Seating a nanobody on an oxidoreductase domain

The surface covered by this nanobody belonged to an oxidoreductase FAD/NAD(P)-binding domain-containing protein. It took in a strand, parts of the neighbouring helices and the loops between them, with charged residues scattered among hydrophobic ones.

Target sequence: MWAEGPYGALTAQRRSRGKVLLVAGGVGITPMRALFETLPGASGDITLLYRANTTQDLALWGELAKIAEERGARLMYAVNSPDGERPDISAESLQRKIPDVDRHDVFMCGPPGFAQSVYEALRGAGVPARRIHHESFEM

Starting nanobody: QLQLVESGGGLVQAGGSLRLSCTASGSIYDAGWFRQGPGKEREFVAYINWNGGRTYYADSVKGRFTISRDNAKNTLYLQMNSLKSEDTAVYYCAALDDGGEFGYAVWGKGTRVTVSS

Folding the sequences together gives this model.
């Protein structure tokens, strides 16, 4: 996988780059969980947003919650609704719910359609393209 | 900030029943019960969506446990029947604080259930 460069840059660059946002969809949760568990950061520096495709993925809620509690990290979820009323992740919601979202370095992993939609929302929220690192896993 | 408080834990004999409650300080959306046994990681027990139309259970409790909710009281329930010693754990409720887009998972402090042989 092509993740070592951005991860290495973050870990080597000290805290001056600020906060990290991890965005996971589908099977992309696997590499993002590894980062959520291991990335250096002070309390409040690391946020994970996990868009679960099925409620069966809820088995990870307990594990992720424990990691978040131990590290002082922020953990957010979006669970698909069967009635379709839950909107996509938007620039406005990112800005409202993630303070200083435009100052985050972003690592995201998920299906291409999800990844493109979140990328556009992050750009609309003011995150420069150079700070957004997307890994796509073909299934 | 949304707060969740569990109650109803205690000591119960194997084969017995217990009902847990989780009362929220405000509206809760998708929600669930989790548990952590001695020396084990926290594991999923049961899930219920915001309106109660969908539920899911861990295989280990399916058929014995029932999750339900009363949104007028901001309360989540777990009815536990046919309890076994392996059900001994601290039980936590969790809920999302927003149903519109995405939100924080908020957790209670837990209530202990001990099942004796």
């Amino acid at each position: 996988m092509w993740a070592e460069g951005p991860y290495g840059a973050l870990t080597a660059q000290r805290r001056s780059r600020g906060k990290v946002l991890l965005v996971a969809g589908g099977v992309g949760i696997t590499p993002m969980r590894a980062l959520f568990e291991t990335l250096p950061g002070a309390s409040g520096d690391i946020t994970l947003l996990y868009r679960a495709n099925t409620t069966q993925d809820l088995a990870l809620w307990g594990e992720l919650a424990k990691i978040a509690e131990e590290r002082g990290a922020r953990l957010m979820y979006a669970v698909n609704s069967p009635d379709g009323e839950r909107p996509d992740i938007s620039a406005e919601s990112l800005q409202r719910k993630i303070p200083d979202v435009d100052r985050h370095d972003v690592f995201m992993c998920g299906p291409p359609g999800f990844a493109q939609s979140v990328y556009e929302a992050l750009r609309g929220a003011g995150v420069p393209a150079r700070r957004i690192h997307h890994e796509s896993f073909e299934m | 900030q949304l707060q969740l408080v569990e109650s109803g834990g205690g000591l119960v004999q194997a084969g017995g029943s217990l009902r847990l409650s989780c009362t929220a300080s405000g509206s809760i959306y998708d929600a669930g019960w989790f548990r952590q046994g001695p020396g084990k990681e926290r594991e999923f027990v049961a899930y219920i969506n915001w309106n109660g139309g969908r539920t899911y259970y861990a295989d280990s409790v399916k058929g014995r446990f029932t999750i339900s909710r009363d949104n007028a009281k901001n309360t989540l329930y777990l009815q536990m029947n046919s309890l076994k010693s392996e059900d001994t754990a601290v039980y936590y409720c969790a809920a999302l604080d927003d149903g519109g887009e995405f939100g924080y998972a908020v957790w209670g402090k837990g209530t202990r259930v001990t099942v004796s042989s």

All the structures and binding outcomes here were computed, and none was measured. Residues are numbered sequentially along each chain, without an antibody numbering scheme.

At the start, the binder's Phe102 sat among target residues including Leu49, Met76, Ile89 and Leu94, and its Gly103 made a backbone-to-backbone hydrogen bond with target Tyr77. Binder Phe34, Leu96 and Trp107 gathered around target Trp61. Each mutant was made from the baseline, meaning the best design up to that point, and compared with it.

Gly103→Leu was expected to weaken binding. The glycine had paired its backbone with that of target Tyr77, but the leucine mutant could not be placed reliably, so its contacts were unknown. Glycine has no side chain and bends in ways other residues resist, and either property may have mattered so close to the target's strand. Glycine stayed.

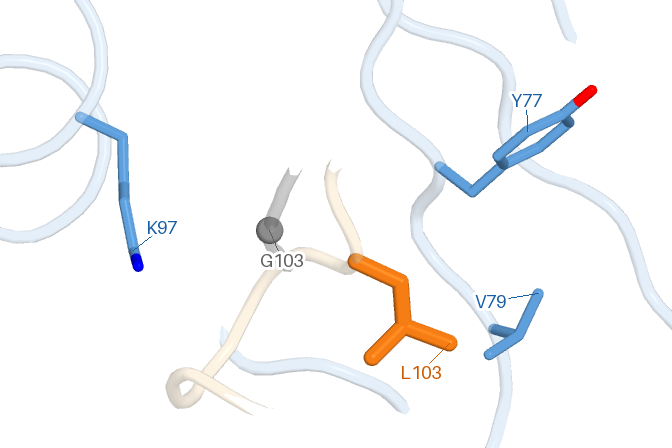
Gly103→Leu near target Tyr77, Val79 and Lys97, with the old side chain in gray, the new one in orange and target residues in blue. Dashes in these pictures mark polar contacts in a single prediction; the text follows the consensus of the predictions, so the two can differ.

The predicted outcome of Phe102→Ile was a complex of about the same stability. Isoleucine still touched target Leu49, Met76, Ile89, Ser93 and Leu94, but gave up Ala78 and Lys97, including a backbone hydrogen bond to the lysine. Binder Asp97 gained a salt bridge to that same lysine, which may have offset the loss. The baseline did not change.

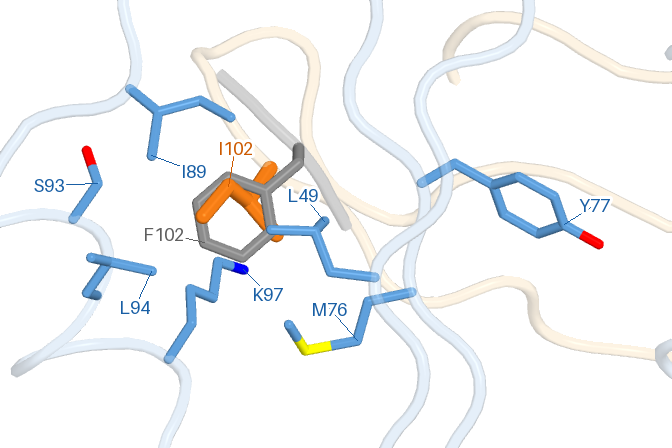
Phe102→Ile among target Leu49, Met76, Ile89 and Leu94.

The Phe102→Leu mutant was modelled as about equally able to bind. Leucine reached the same target residues as the ring had, though without the hydrogen bond to Lys97. Next door, binder Glu101 traded its salt bridge with target Arg96 for hydrogen bonds to Ser90 and Ser93. An aliphatic side chain seemed adequate in this setting, but the edit was not kept.

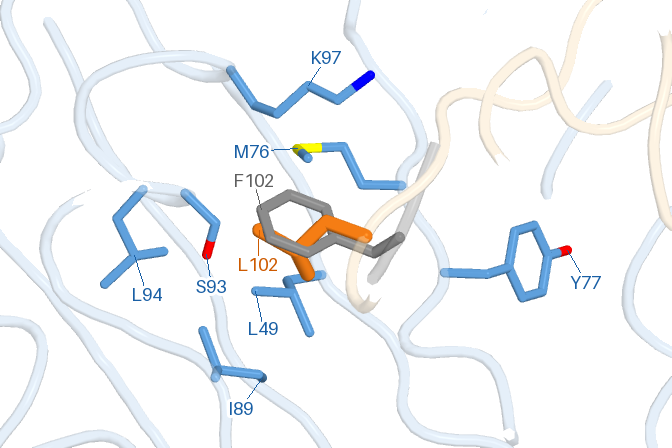
Phe102→Leu among target Leu49, Met76, Ser93 and Lys97.

In the Phe102→Val mutant, computed binding was about as strong as in the baseline. The shorter valine no longer reached target Ser93 or Leu94 but held on to Leu49, Met76, Ala78, Ile89 and Lys97. Binder Asp97 again paired with target Lys97, perhaps compensating, while binder Glu101 moved from target Arg96 to Ser93. Phenylalanine remained.

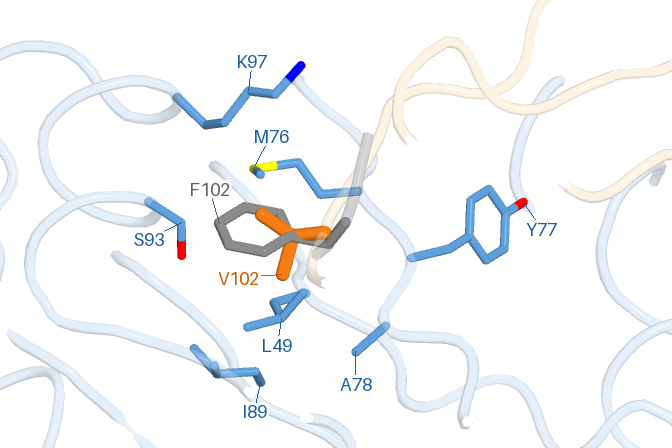
Phe102→Val among target Leu49, Met76, Ala78 and Ile89.

Phe102→Asn was expected to weaken binding greatly. Where phenylalanine had filled a largely hydrophobic pocket, the asparagine mutant had no dependable placement on the target. Burying an amide without hydrogen-bond partners is costly, which probably explains why it fared so much worse than isoleucine, leucine or valine. It was discarded.

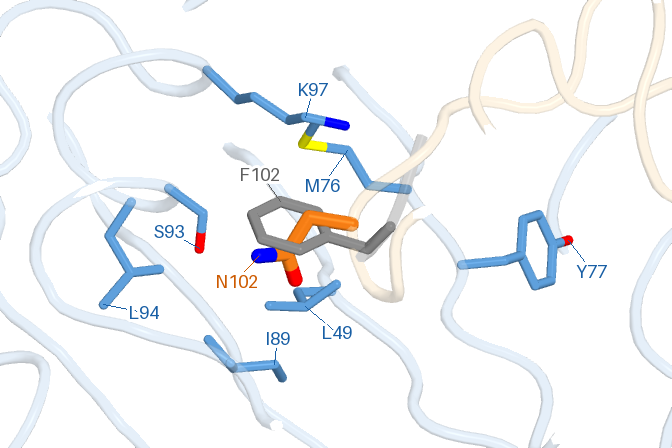
Phe102→Asn, laid onto the earlier design's pose, with target Leu49, Met76, Ile89 and Leu94.

The predicted outcome of Asp30→Asn was a less stable complex. The aspartate had only grazed target Val79, and the mutant's position on the target was too uncertain to read. This edit removed a negative charge while preserving size, but the contacts did not explain the loss. Aspartate was retained.

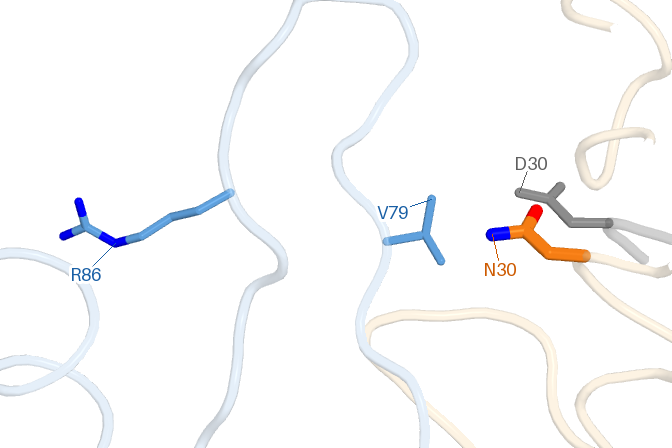
Asp30→Asn near target Val79 and Arg86.

The Tyr104→Met mutant was predicted to be better able to bind. Methionine lay against target Arg74 and Met76, just as tyrosine had, and its flexible chain may have fitted them more comfortably than a rigid ring. Elsewhere, binder Arg54 met target Asp83, binder Gly100 gained a backbone hydrogen bond to target Arg86, and binder Glu101 touched target Ile89 while losing its salt bridge to Arg96. This mutant became the baseline.

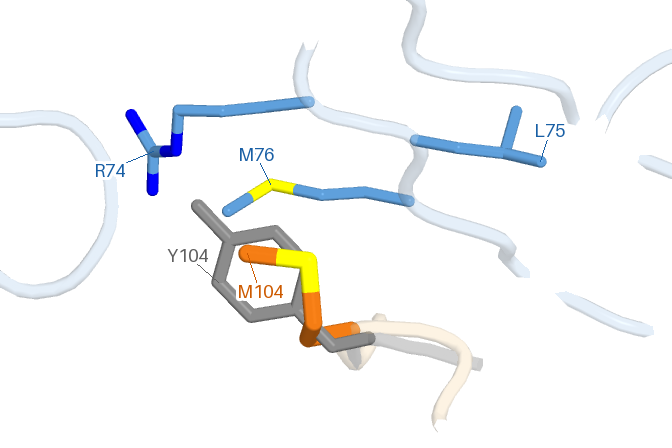
Tyr104→Met beside target Arg74, Leu75 and Met76.

With Phe102→Leu made alongside Met104, modelled binding was weaker than in the baseline. Leucine stayed in the pocket but lost target Ala78 and the hydrogen bond to Lys97. Among other shifts, a salt bridge that this baseline had between binder Asp30 and target Arg86 disappeared. A swap that had been neutral in one background thus carried a cost in another, and it was dropped.

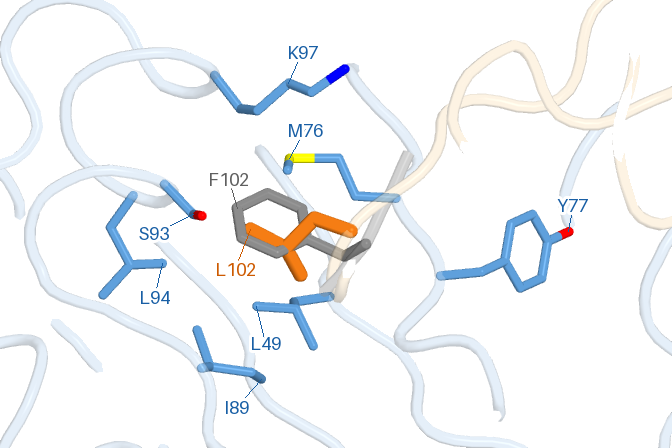
Phe102→Leu with target Leu49, Met76, Ile89 and Lys97.

Asn49→Arg was expected to improve binding. Asparagine had hydrogen-bonded to target Asp83, whereas arginine bonded to the backbone of Asn80 and rested on Pro82. Binder Trp50 also settled against target Ser81 and Pro82, and binder Tyr47 reached target Trp61, although the Asp30 salt bridge was lost. Arginine's long stem and hydrogen-bonding tip plausibly suited a loop offering both a proline ring and accessible backbone. The edit joined Met104 in the baseline.

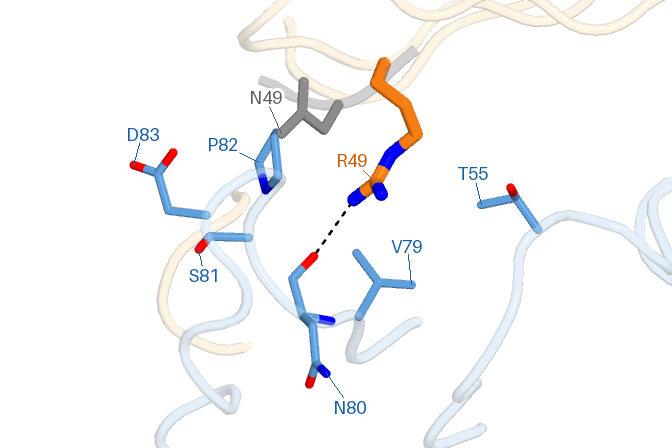
Asn49→Arg beside target Asn80, Ser81, Pro82 and Asp83.

The computed outcome of Ala105→Leu was a more stable complex. Alanine had touched target Leu75 and Tyr77 and shared a backbone hydrogen bond with Leu75. Leucine let go of Leu75 and spanned Tyr77 and Trp61, while binder Leu96 lost its own contact with that tryptophan. A larger hydrophobic side chain against these aromatic rings apparently outweighed the losses, and Leu105 was carried forward.

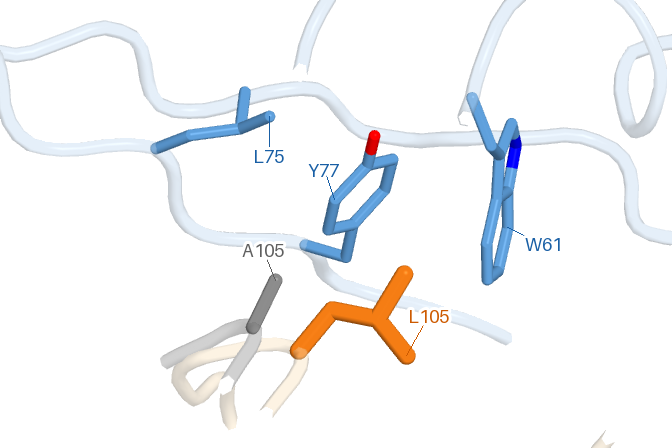
Ala105→Leu near target Trp61, Leu75 and Tyr77.

The Gly103→Met mutant was predicted to be far less able to bind. The backbone hydrogen bond with target Tyr77 survived, and methionine added a contact with Val79. But the nanobody shifted, taking its Arg49 away from target Asn80 and Pro82 and its Tyr47 away from target Thr54. Making room for a side chain here seemed to unseat other parts of the interface, and the edit was rejected.

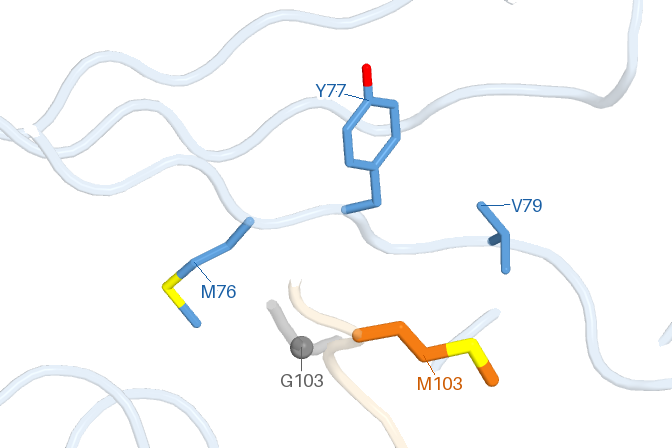
Gly103→Met beside target Met76, Tyr77 and Val79.

When Phe102→Val was made on the updated baseline, computed binding was weaker. The ring had by now extended its reach to target Ile98. Valine touched only Leu49, Met76 and Lys97, leaving Ala78, Ile89, Ser93, Leu94 and Ile98 behind, and this time no new salt bridge appeared. The pocket was probably underfilled, and Phe102 stayed.

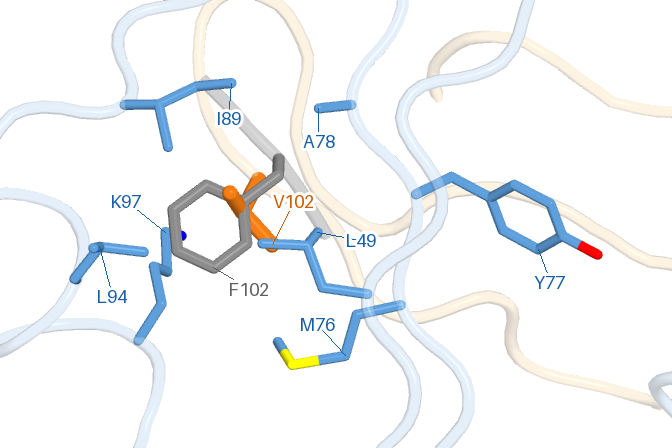
Phe102→Val with target Leu49, Met76, Leu94 and Lys97.

Tyr56→Arg was expected to leave binding much as it was. Tyrosine had leaned on target Thr55, while arginine leaned on Leu58, and binder Tyr47 lost touch with target Trp61. The new charge found no salt-bridge partner, so this looked like a roughly even exchange of packing. The baseline stood.

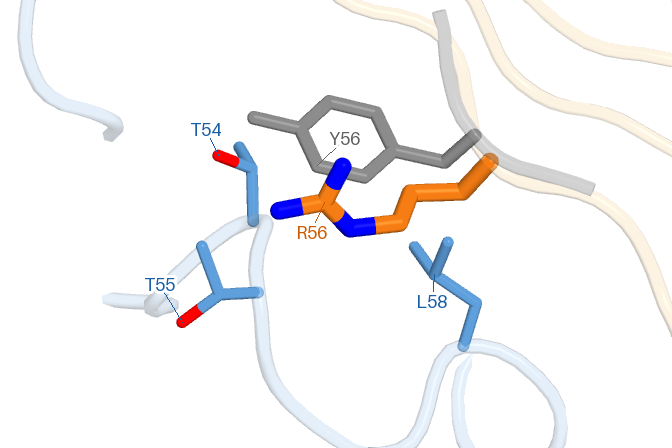
Tyr56→Arg near target Thr54, Thr55 and Leu58.

The modelled outcome of Arg49→His was a destabilized complex. Histidine touched target Ser81 but made neither arginine's hydrogen bond to the Asn80 backbone nor its contact with Pro82. Binder Trp50 and Asn51 also came off that proline, and new salt bridges from binder Asp30 and Arg54 did not make up the difference. Like asparagine, histidine may have been too short to hold the loop as arginine did. Arg49 was kept.

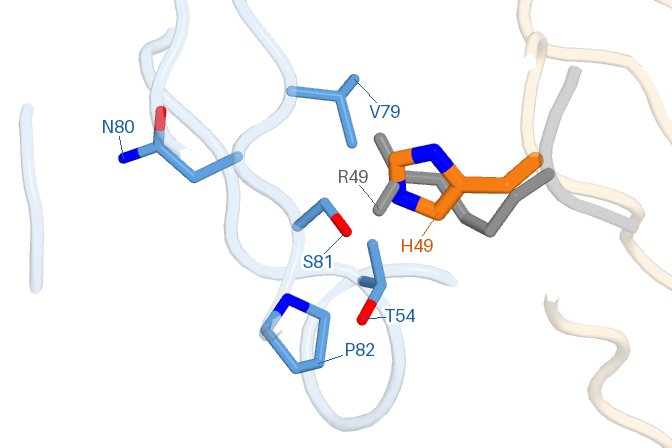
Arg49→His beside target Asn80, Ser81 and Pro82.

Gly103→Leu, repeated on this baseline, was predicted to leave the nanobody much less able to bind. Like methionine, leucine preserved the backbone bond to target Tyr77 and touched Val79, but the binder moved. Despite fresh contacts with target Ala65, Lys66 and Arg74, binder Phe44, Tyr47 and Arg49 lost their respective holds on target Leu58, Thr54 and Asn80. Crowding at the strand was again the likely cause, and glycine remained.

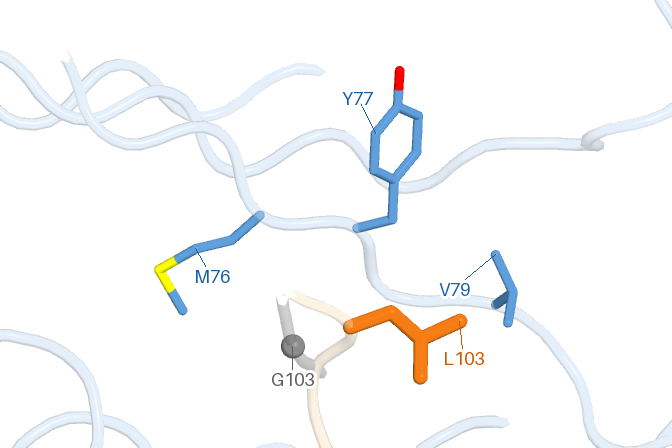
Gly103→Leu beside target Met76, Tyr77 and Val79.

In the Asp30→Val mutant, predicted binding was far weaker than in the baseline. Aspartate had merely brushed target Thr54 and Val79, and valine scarcely reached Trp61. Farther off, binder Tyr47 lost target Thr54 and Trp61, and binder Trp50 lost target Pro82. Since asparagine had also done poorly, the aspartate may have helped organize the binder's own loops, though its direct contacts could not account for so large an effect. The edit was set aside.

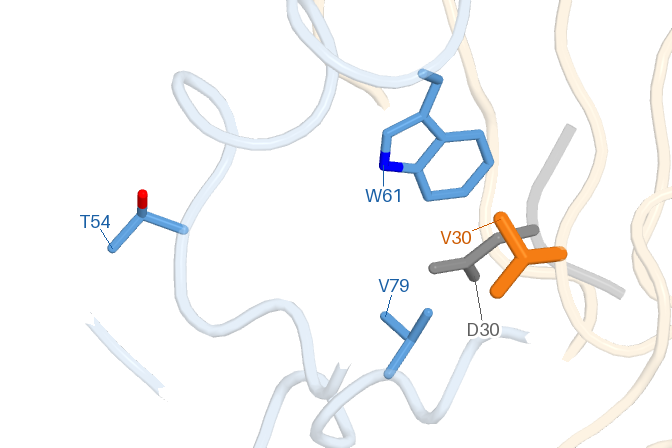
Asp30→Val near target Thr54, Trp61 and Val79.

Asn51→Met was expected to weaken binding. Both side chains rested on target Pro82 and no other contact changed, so the interface offered no clear explanation. A small polar residue may simply have suited this binder loop better than a long hydrophobic one. Asparagine stayed.

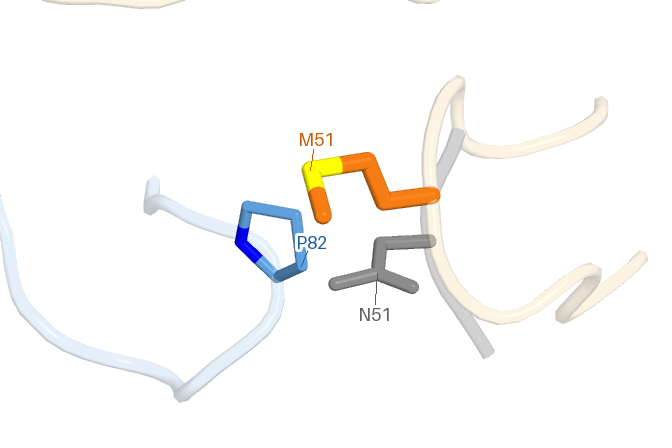
Asn51→Met beside target Pro82.

The best design overall combined Tyr104→Met, Asn49→Arg and Ala105→Leu. It was predicted to bind far better than the starting nanobody, with a confidently modelled interface.

Final sequence: QLQLVESGGGLVQAGGSLRLSCTASGSIYDAGWFRQGPGKEREFVAYIRWNGGRTYYADSVKGRFTISRDNAKNTLYLQMNSLKSEDTAVYYCAALDDGGEFGMLVWGKGTRVTVSS

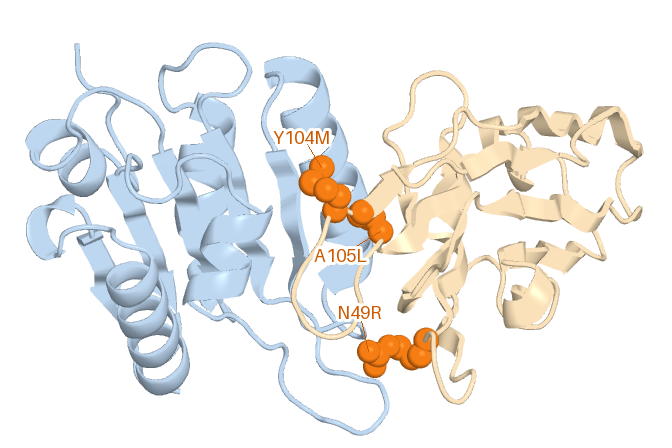
The whole final complex, with the target in pale blue, the binder in pale orange and the binder's changed side chains, Arg49, Met104 and Leu105, as orange spheres.

Taken together, the predictions favored an interface built on binder residues 102 to 105. Position 102 needed a hydrophobic side chain for the pocket around target Leu49, Met76, Ile89 and Leu94, with phenylalanine the most dependable across backgrounds. Glycine suited position 103, where the backbone paired with target Tyr77. Flexible methionine was preferred at 104, against target Met76, and leucine at 105, against target Trp61 and Tyr77. At the target's loop from Asn80 to Pro82, the models favored a long hydrogen-bond donor, arginine, at binder position 49, with Trp50 and Asn51 alongside.

The edits to avoid, by these predictions, were a bulky side chain at binder position 103, a polar one such as asparagine at 102, a shorter one at 49, methionine at 51, and replacement of Asp30, however marginal its contacts looked. Position 56 accepted either tyrosine or arginine, while leucine and valine at 102 were tolerated only in the starting background.